# Nanobody mutations against a PIN domain-containing protein

Target, a PIN domain-containing protein: MAAYTTDAVSLLVYLVDALPQEADQVFAEAEAGETVIKTPSTAIAEVLYSVSRDKDIRGISLTGTPEDARQALVGNGPISVAPVGNAELAEYAQLLDEFSIHDGLIVASHRAQETDAILTTDGVISNAGYKTIWE

Starting nanobody binder, numbered sequentially along the chain: EVQLVESGGGLVQTGGSLRLSCTASGSIFNINRGGWYRQVPGTQYELVAGIVGEYLTVYEDSVKGRFTISRDNAKNTLYLQMNSLKPEDTGMYYCAGFNLETARYSWGQGTQVTVSS

Structure prediction before any mutation:
Amino acid sequence: MAAYTTDAVSLLVYLVDALPQEADQVFAEAEAGETVIKTPSTAIAEVLYSVSRDKDIRGISLTGTPEDARQALVGNGPISVAPVGNAELAEYAQLLDEFSIHDGLIVASHRAQETDAILTTDGVISNAGYKTIWE
Amino acid sequence: EVQLVESGGGLVQTGGSLRLSCTASGSIFNINRGGWYRQVPGTQYELVAGIVGEYLTVYEDSVKGRFTISRDNAKNTLYLQMNSLKPEDTGMYYCAGFNLETARYSWGQGTQVTVSS
């Protein structure tokens, strides 16, 4: 079963139904139980914070609570929460010269969880040589 | 195979209300994604309102505060309550929902909403 790492932006774009075609296909497969999407708990926290601030994403307003978003993504949704534990921090420690905190934790999760690709818009991650999916 | 049937469109005056319904055969509105899209004459399709998970709703900025999406899981039906309608809301409205068998959205045939001045 294929496994993917996602970042906070991918989740926000998913929630407002604005994913591009290839990324949308991966989320649809995860909703059907055909793939696994693993998201580090830190990225989930960022999404919940963004929902709490009532920010518009791509001209679309989200209405609901952070708990509603947690249920939509994790509780009853397609996302498996990946830990940010000792293994992930060990990977993260190797990445600090290349990446910001947020990108570094995404790549660290990808490496520690051994996922097949990263769903991200982030050119920094793809330019560093990691397999990414967005289009 | 899942089929979506929209209803509730029609002609209404500015300031009026309509309630659109979308009934699906099967489990198309399984929690994660269902919604309403519209094509206004001379434009591309745009998301009007969506529901993600049990309670999270999303609205395109131009309809926020006027339109309300809801669903009734027992009836496998998605609703769009449209209040304070404007001529700019005129268009073909489509229901779409996630199809568990294909892992893709299924689309209805559309229902016409016309708002006169």

Every structure and binding outcome here comes from computation, and nothing has been measured.

## T57→A

The predicted binding outlook for T57→A is negative relative to the starting design, our first reference. In the reference, binder T57 in CDR2 forms a backbone-to-backbone hydrogen bond with target T63, while the mutant yields no reliable model of the complex. Alanine has the same backbone groups, so that bond alone does not explain the result. Threonine's branched side chain favors an extended backbone and may help hold this segment in shape. T57 stays.

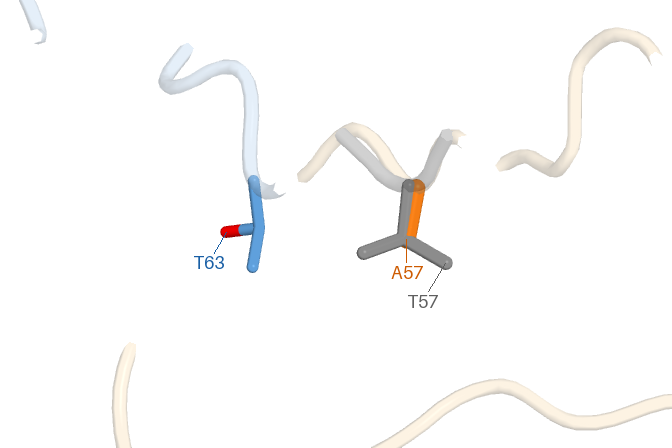
Binder T57→A beside target T63, with the old side chain in gray, the new one in orange and target residues in blue. In every panel, a dashed line is a polar contact in that particular model; the discussion ignores those that don't recur across predictions.

## R33→K/G53→P

When R33→K/G53→P is modeled, the complex is strongly destabilized. Binder R33 in CDR1 lies against target Y14 and E31 and forms salt bridges with target D17, D24 and E31. Binder G53 in CDR2 only grazes target A72.

The mutant cannot be placed on the target with confidence. Lysine keeps the charge but lacks arginine's broad guanidinium group, which can engage several carboxylates at once, and proline restricts a backbone that glycine leaves flexible. Either could be responsible, and neither is kept.

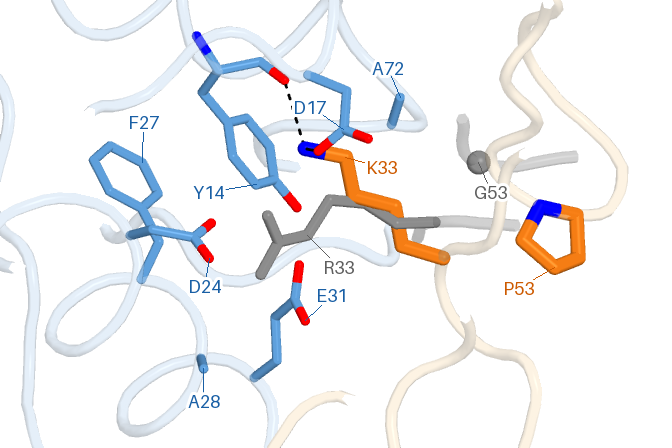
Binder R33→K/G53→P with target Y14, D17, D24, E31 and A72 among the surrounding residues.

## F98→I

The F98→I mutant's predicted grip on the target is much tighter than before. In CDR3, phenylalanine rests against the target's helical residues A28 and E31, whereas isoleucine touches only A28. Further along the loop, binder A103 gains a backbone hydrogen bond to target Q25 and contact with target E29.

The smaller side chain probably lets CDR3 settle against the helix, so a contact given up at one position is repaid at another. This mutant becomes the reference.

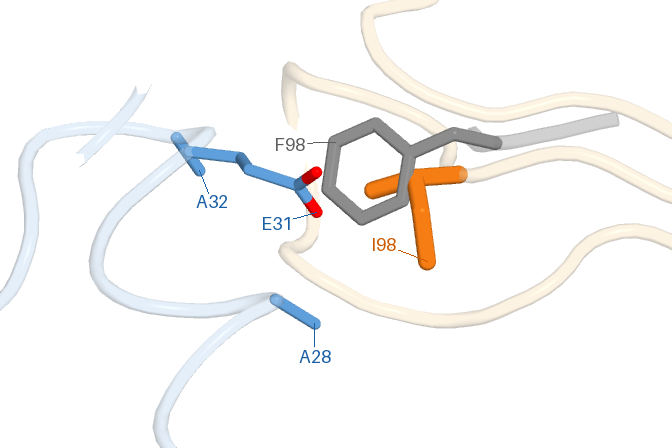
Binder F98→I next to target A28, E31 and A32.

## A103→G

Compared with the reference, A103→G in the binder produces looser predicted binding. Glycine at this CDR3 position preserves the backbone hydrogen bond to target Q25 but loses alanine's contact with target E29. The methyl group seems to supply useful packing, and removing it may also make the loop more costly to order on binding. A103 is retained.

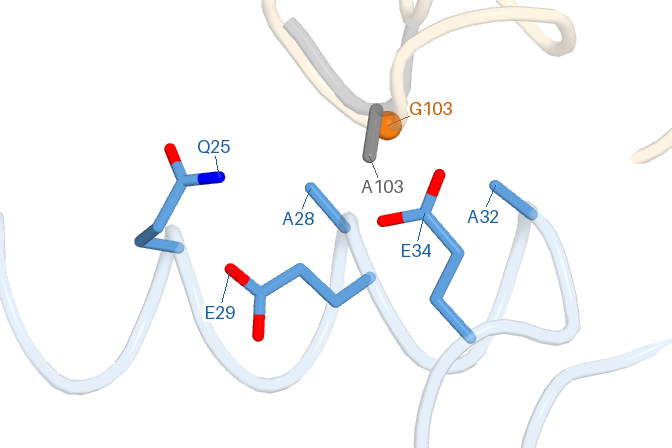
Binder A103→G near target Q25, A28 and E29.

## E54→S

Engineered into the reference, the E54→S mutation greatly loosens predicted binding. Neither glutamate nor serine at this CDR2 position makes a persistent contact with the target, so the contacts do not explain the loss. An indirect effect on loop shape is possible. The reference keeps E54.

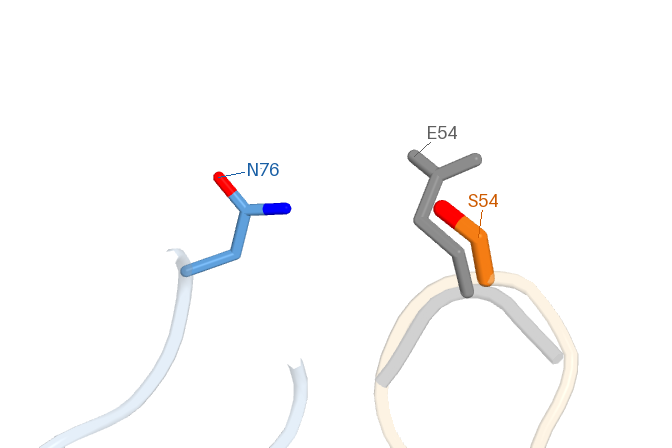
Binder E54→S with target N76.

## L56→R/I98→S

L56→R/I98→S probably leaves the binder holding the target far less tightly. Binder L56 in CDR2 nestles among target L15, L62, G64, D68 and A69, while binder I98 covers target A28. No dependable bound arrangement emerges for the mutant.

Arginine brings a charge into a largely nonpolar site, and serine removes most of the hydrophobic surface at position 98. Both are plausible liabilities, but their effects cannot be separated here. Both are dropped.

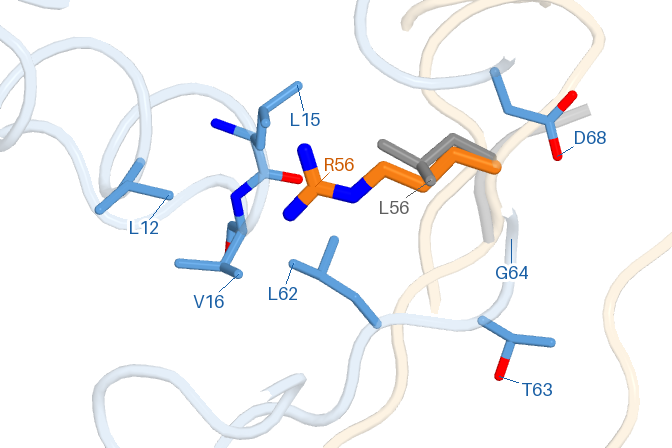
Binder L56→R, with the mutant laid onto the earlier design's pose, among target residues including L15, L62, G64 and D68.

## A103→R

For A103→R, the computed binding outlook is strongly negative. Arginine keeps the contact with target E29 and reaches target E34, forming a salt bridge, but the backbone hydrogen bond to target Q25 disappears.

An exposed salt bridge often contributes little because water competes for both partners, and the long side chain may push CDR3 out of its close fit. With glycine also faring worse, the position appears to suit a small side chain that can still pack. Alanine stays.

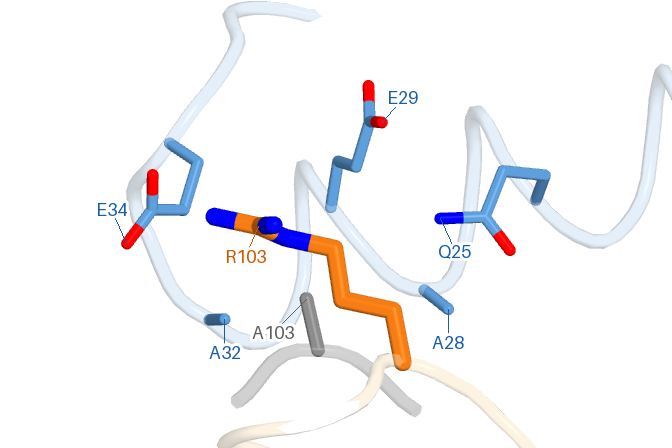
Binder A103→R near target Q25, E29 and E34.

## R33→F/V58→Y

Modeling R33→F/V58→Y gives a strongly destabilized complex. In the reference, binder R33 pairs with the three target carboxylates, and binder V58 in CDR2 fits against the target's hydrophobic V16, I60 and L62.

The mutant's position on the target is too uncertain to assign contacts. Phenylalanine cannot form salt bridges, and tyrosine may be too large for the space valine fills, although this pair does not establish either cause. The reference is unchanged.

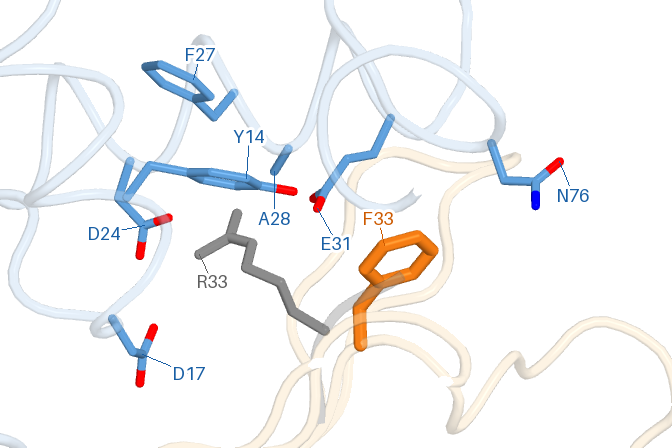
Binder R33→F, with the mutant laid onto the earlier design's pose, near target Y14, D17, D24 and E31.

## L56→F

The L56→F mutant's modeled hold on the target is tighter than the reference's. Phenylalanine keeps all of leucine's partners, target L15, L62, G64, D68 and A69, and also reaches target V51. Next door, binder T57 gains backbone hydrogen bonding with target T63 and G64, and binder Y59 comes to rest against target T63.

The ring likely fills the hydrophobic pocket more completely and seats the adjoining backbone more snugly. The new reference carries L56→F together with F98→I.

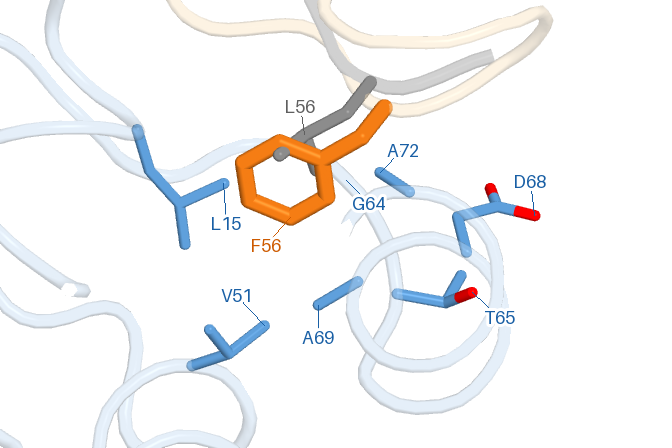
Binder L56→F among target L15, V51, G64, D68 and A69.

## N32→H

Set against the reference, N32→H produces roughly equivalent predicted binding. Binder N32 in CDR1 hydrogen-bonds to target Y14 and E31 and lies against E31. Histidine gives up both bonds but still touches E31, adds contact with target A72 and P78, and hydrogen-bonds to the backbone of A72. Binder Y105 also gains a hydrogen bond to target D24.

The gains and losses appear to cancel, as can happen when one polar side chain replaces another. With no clear advantage to histidine, N32 remains.

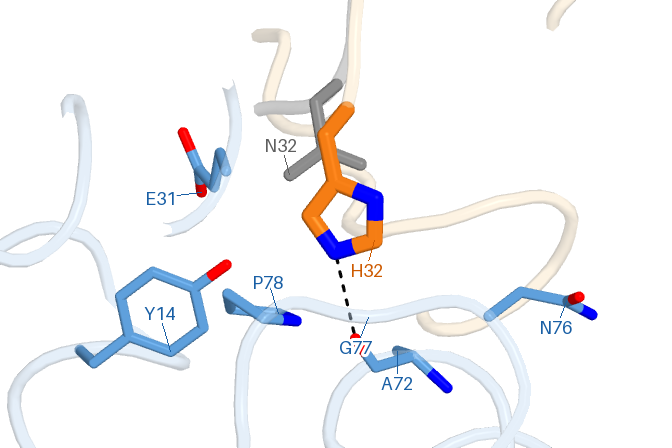
Binder N32→H with target Y14, E31, A72 and P78.

## R33→F

Introduced alone into the reference, R33→F sharply loosens predicted binding. The salt bridges to target D17, D24 and E31 and the packing on target Y14 vanish, and phenylalanine finds no lasting contact of its own. The disturbance spreads: binder N32 loses its hydrogen bond to Y14 and its packing on E31, and framework L47 of the binder leaves target I60.

Binder Y37 gains packing on D17, and binder Y105 engages D24, but these do not compensate. This single mutation supports the inference that the acidic cluster needs a positive partner at position 33. Arginine is kept.

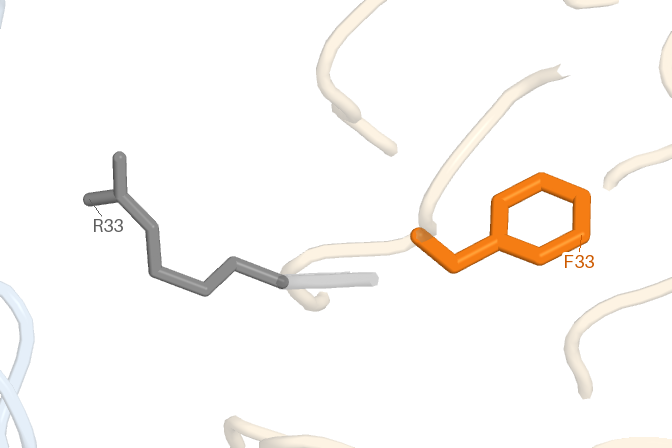
Binder R33→F, with the old binder laid onto the new pose and no target residue close enough to be drawn.

## F56→N

F56→N is expected to leave the binder attached far less tightly. The reference's ring fills the pocket that includes target L15, V51, L62 and A69, and with asparagine there is no trustworthy model of the complex. A short polar amide would probably leave space empty and shed water without finding good hydrogen-bond partners. Alongside the leucine and phenylalanine results, this points to a need for hydrophobic bulk. F56 stays.

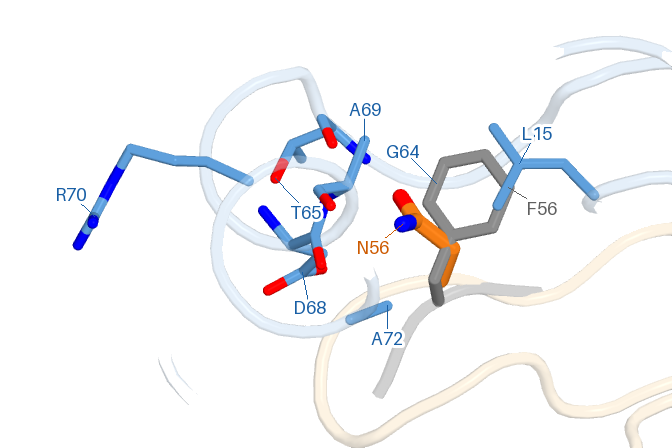
Binder F56→N, with the mutant laid onto the earlier design's pose, near target L15, G64, D68 and A69.

## Y55→K/Y105→R

The predicted binding outlook for Y55→K/Y105→R is strongly positive. In CDR2, binder K55 lies against target D68, as tyrosine did. In CDR3, binder R105 replaces tyrosine's hydrogen bond to target D17 with salt bridges to both D17 and D24. Binder R33 loses its packing on target E31 but retains the salt bridge.

Both mutations put positive charge beside acidic residues, which plausibly suits this surface. The new salt bridges are the most visible change, but the pair does not reveal each mutation's share. Both enter the reference.

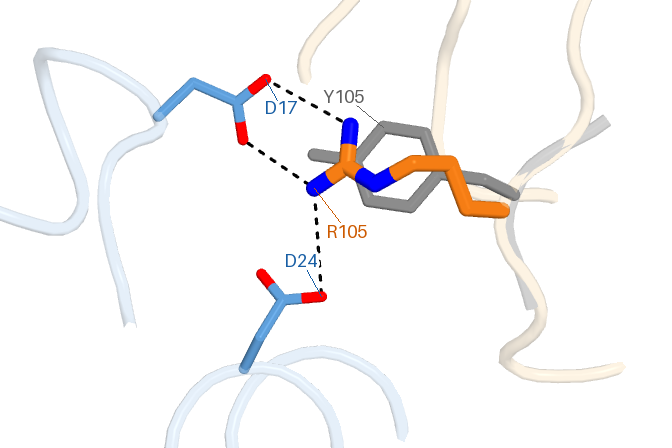
Binder Y105→R beside target D17 and D24.

## R105→S

When R105→S is modeled, the complex is destabilized. Serine is short and uncharged, and it makes no stable target contact in place of arginine's salt bridges to target D17 and D24. Because binder K55 is present on both sides of the comparison, the loss supports a contribution from R105 itself, though it leaves the value of K55 unresolved. R105 is retained.

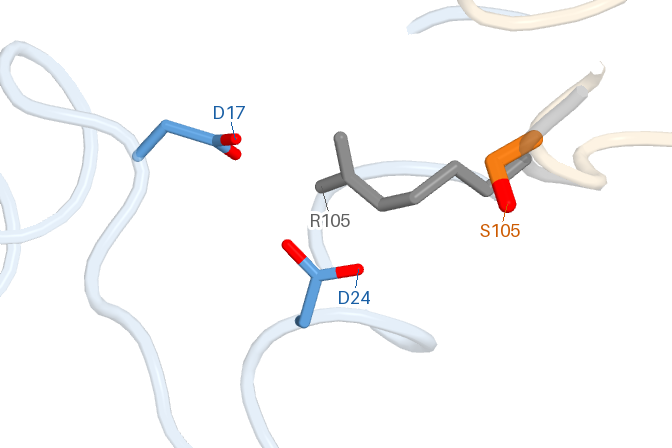
Binder R105→S with target D17 and D24.

## V52→A

The V52→A mutant's computed grip is looser than before. Binder V52 in CDR2 sits against target Y14, L15 and A72, whereas alanine merely brushes A72. Binder A103 also loses contact with target A28. Removing two methyl groups probably leaves a gap at a hydrophobic patch and may shift the binder slightly. Valine stays.

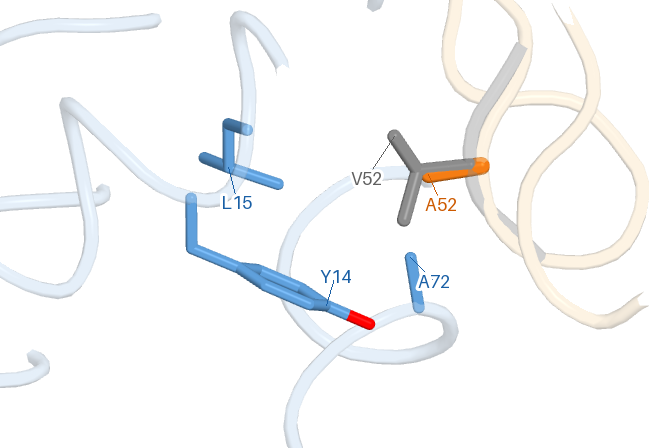
Binder V52→A near target Y14, L15 and A72.

## The final design

The best design overall carries Y55→K/L56→F/F98→I/Y105→R. It is predicted to bind far better than the starting nanobody, and its interface is modeled with confidence.

Final sequence: EVQLVESGGGLVQTGGSLRLSCTASGSIFNINRGGWYRQVPGTQYELVAGIVGEKFTVYEDSVKGRFTISRDNAKNTLYLQMNSLKPEDTGMYYCAGINLETARRSWGQGTQVTVSS

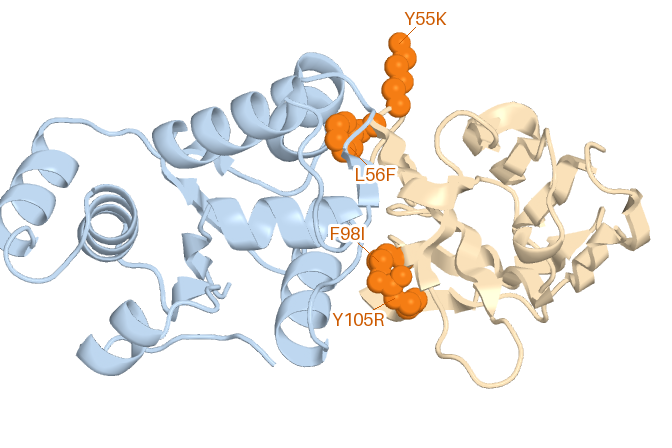
The whole final complex, with the target in pale blue, the binder in pale orange and side chains that differ from the start as orange spheres.

## What this target wants from a binder

The predictions favor positive charge at the acidic cluster of target D17, D24 and E31. Binder R33 engages all three, and R105 reinforces D17 and D24. Binder K55 lies by target D68, although its separate benefit is untested.

They also favor well-fitted hydrophobic side chains in CDR2: phenylalanine at binder position 56 for the pocket around target L15, V51 and L62, and valine at 52 against target Y14, L15 and A72. Binder V58 covers target V16, I60 and L62, while the backbones of T57 and Y59 pair with the target's S61 to G64 stretch. Along the target helix bearing Q25, A28 and E29, modest size is preferred, with isoleucine at binder position 98 and alanine at 103. Position 32 accepts asparagine or histidine.

The models argue against removing the charge at binder positions 33 or 105, putting a small polar residue at 56, trimming 52 or 57 to alanine, and placing glycine or arginine at 103. They also favor keeping binder E54 over serine, even though it has no steady contact with the target.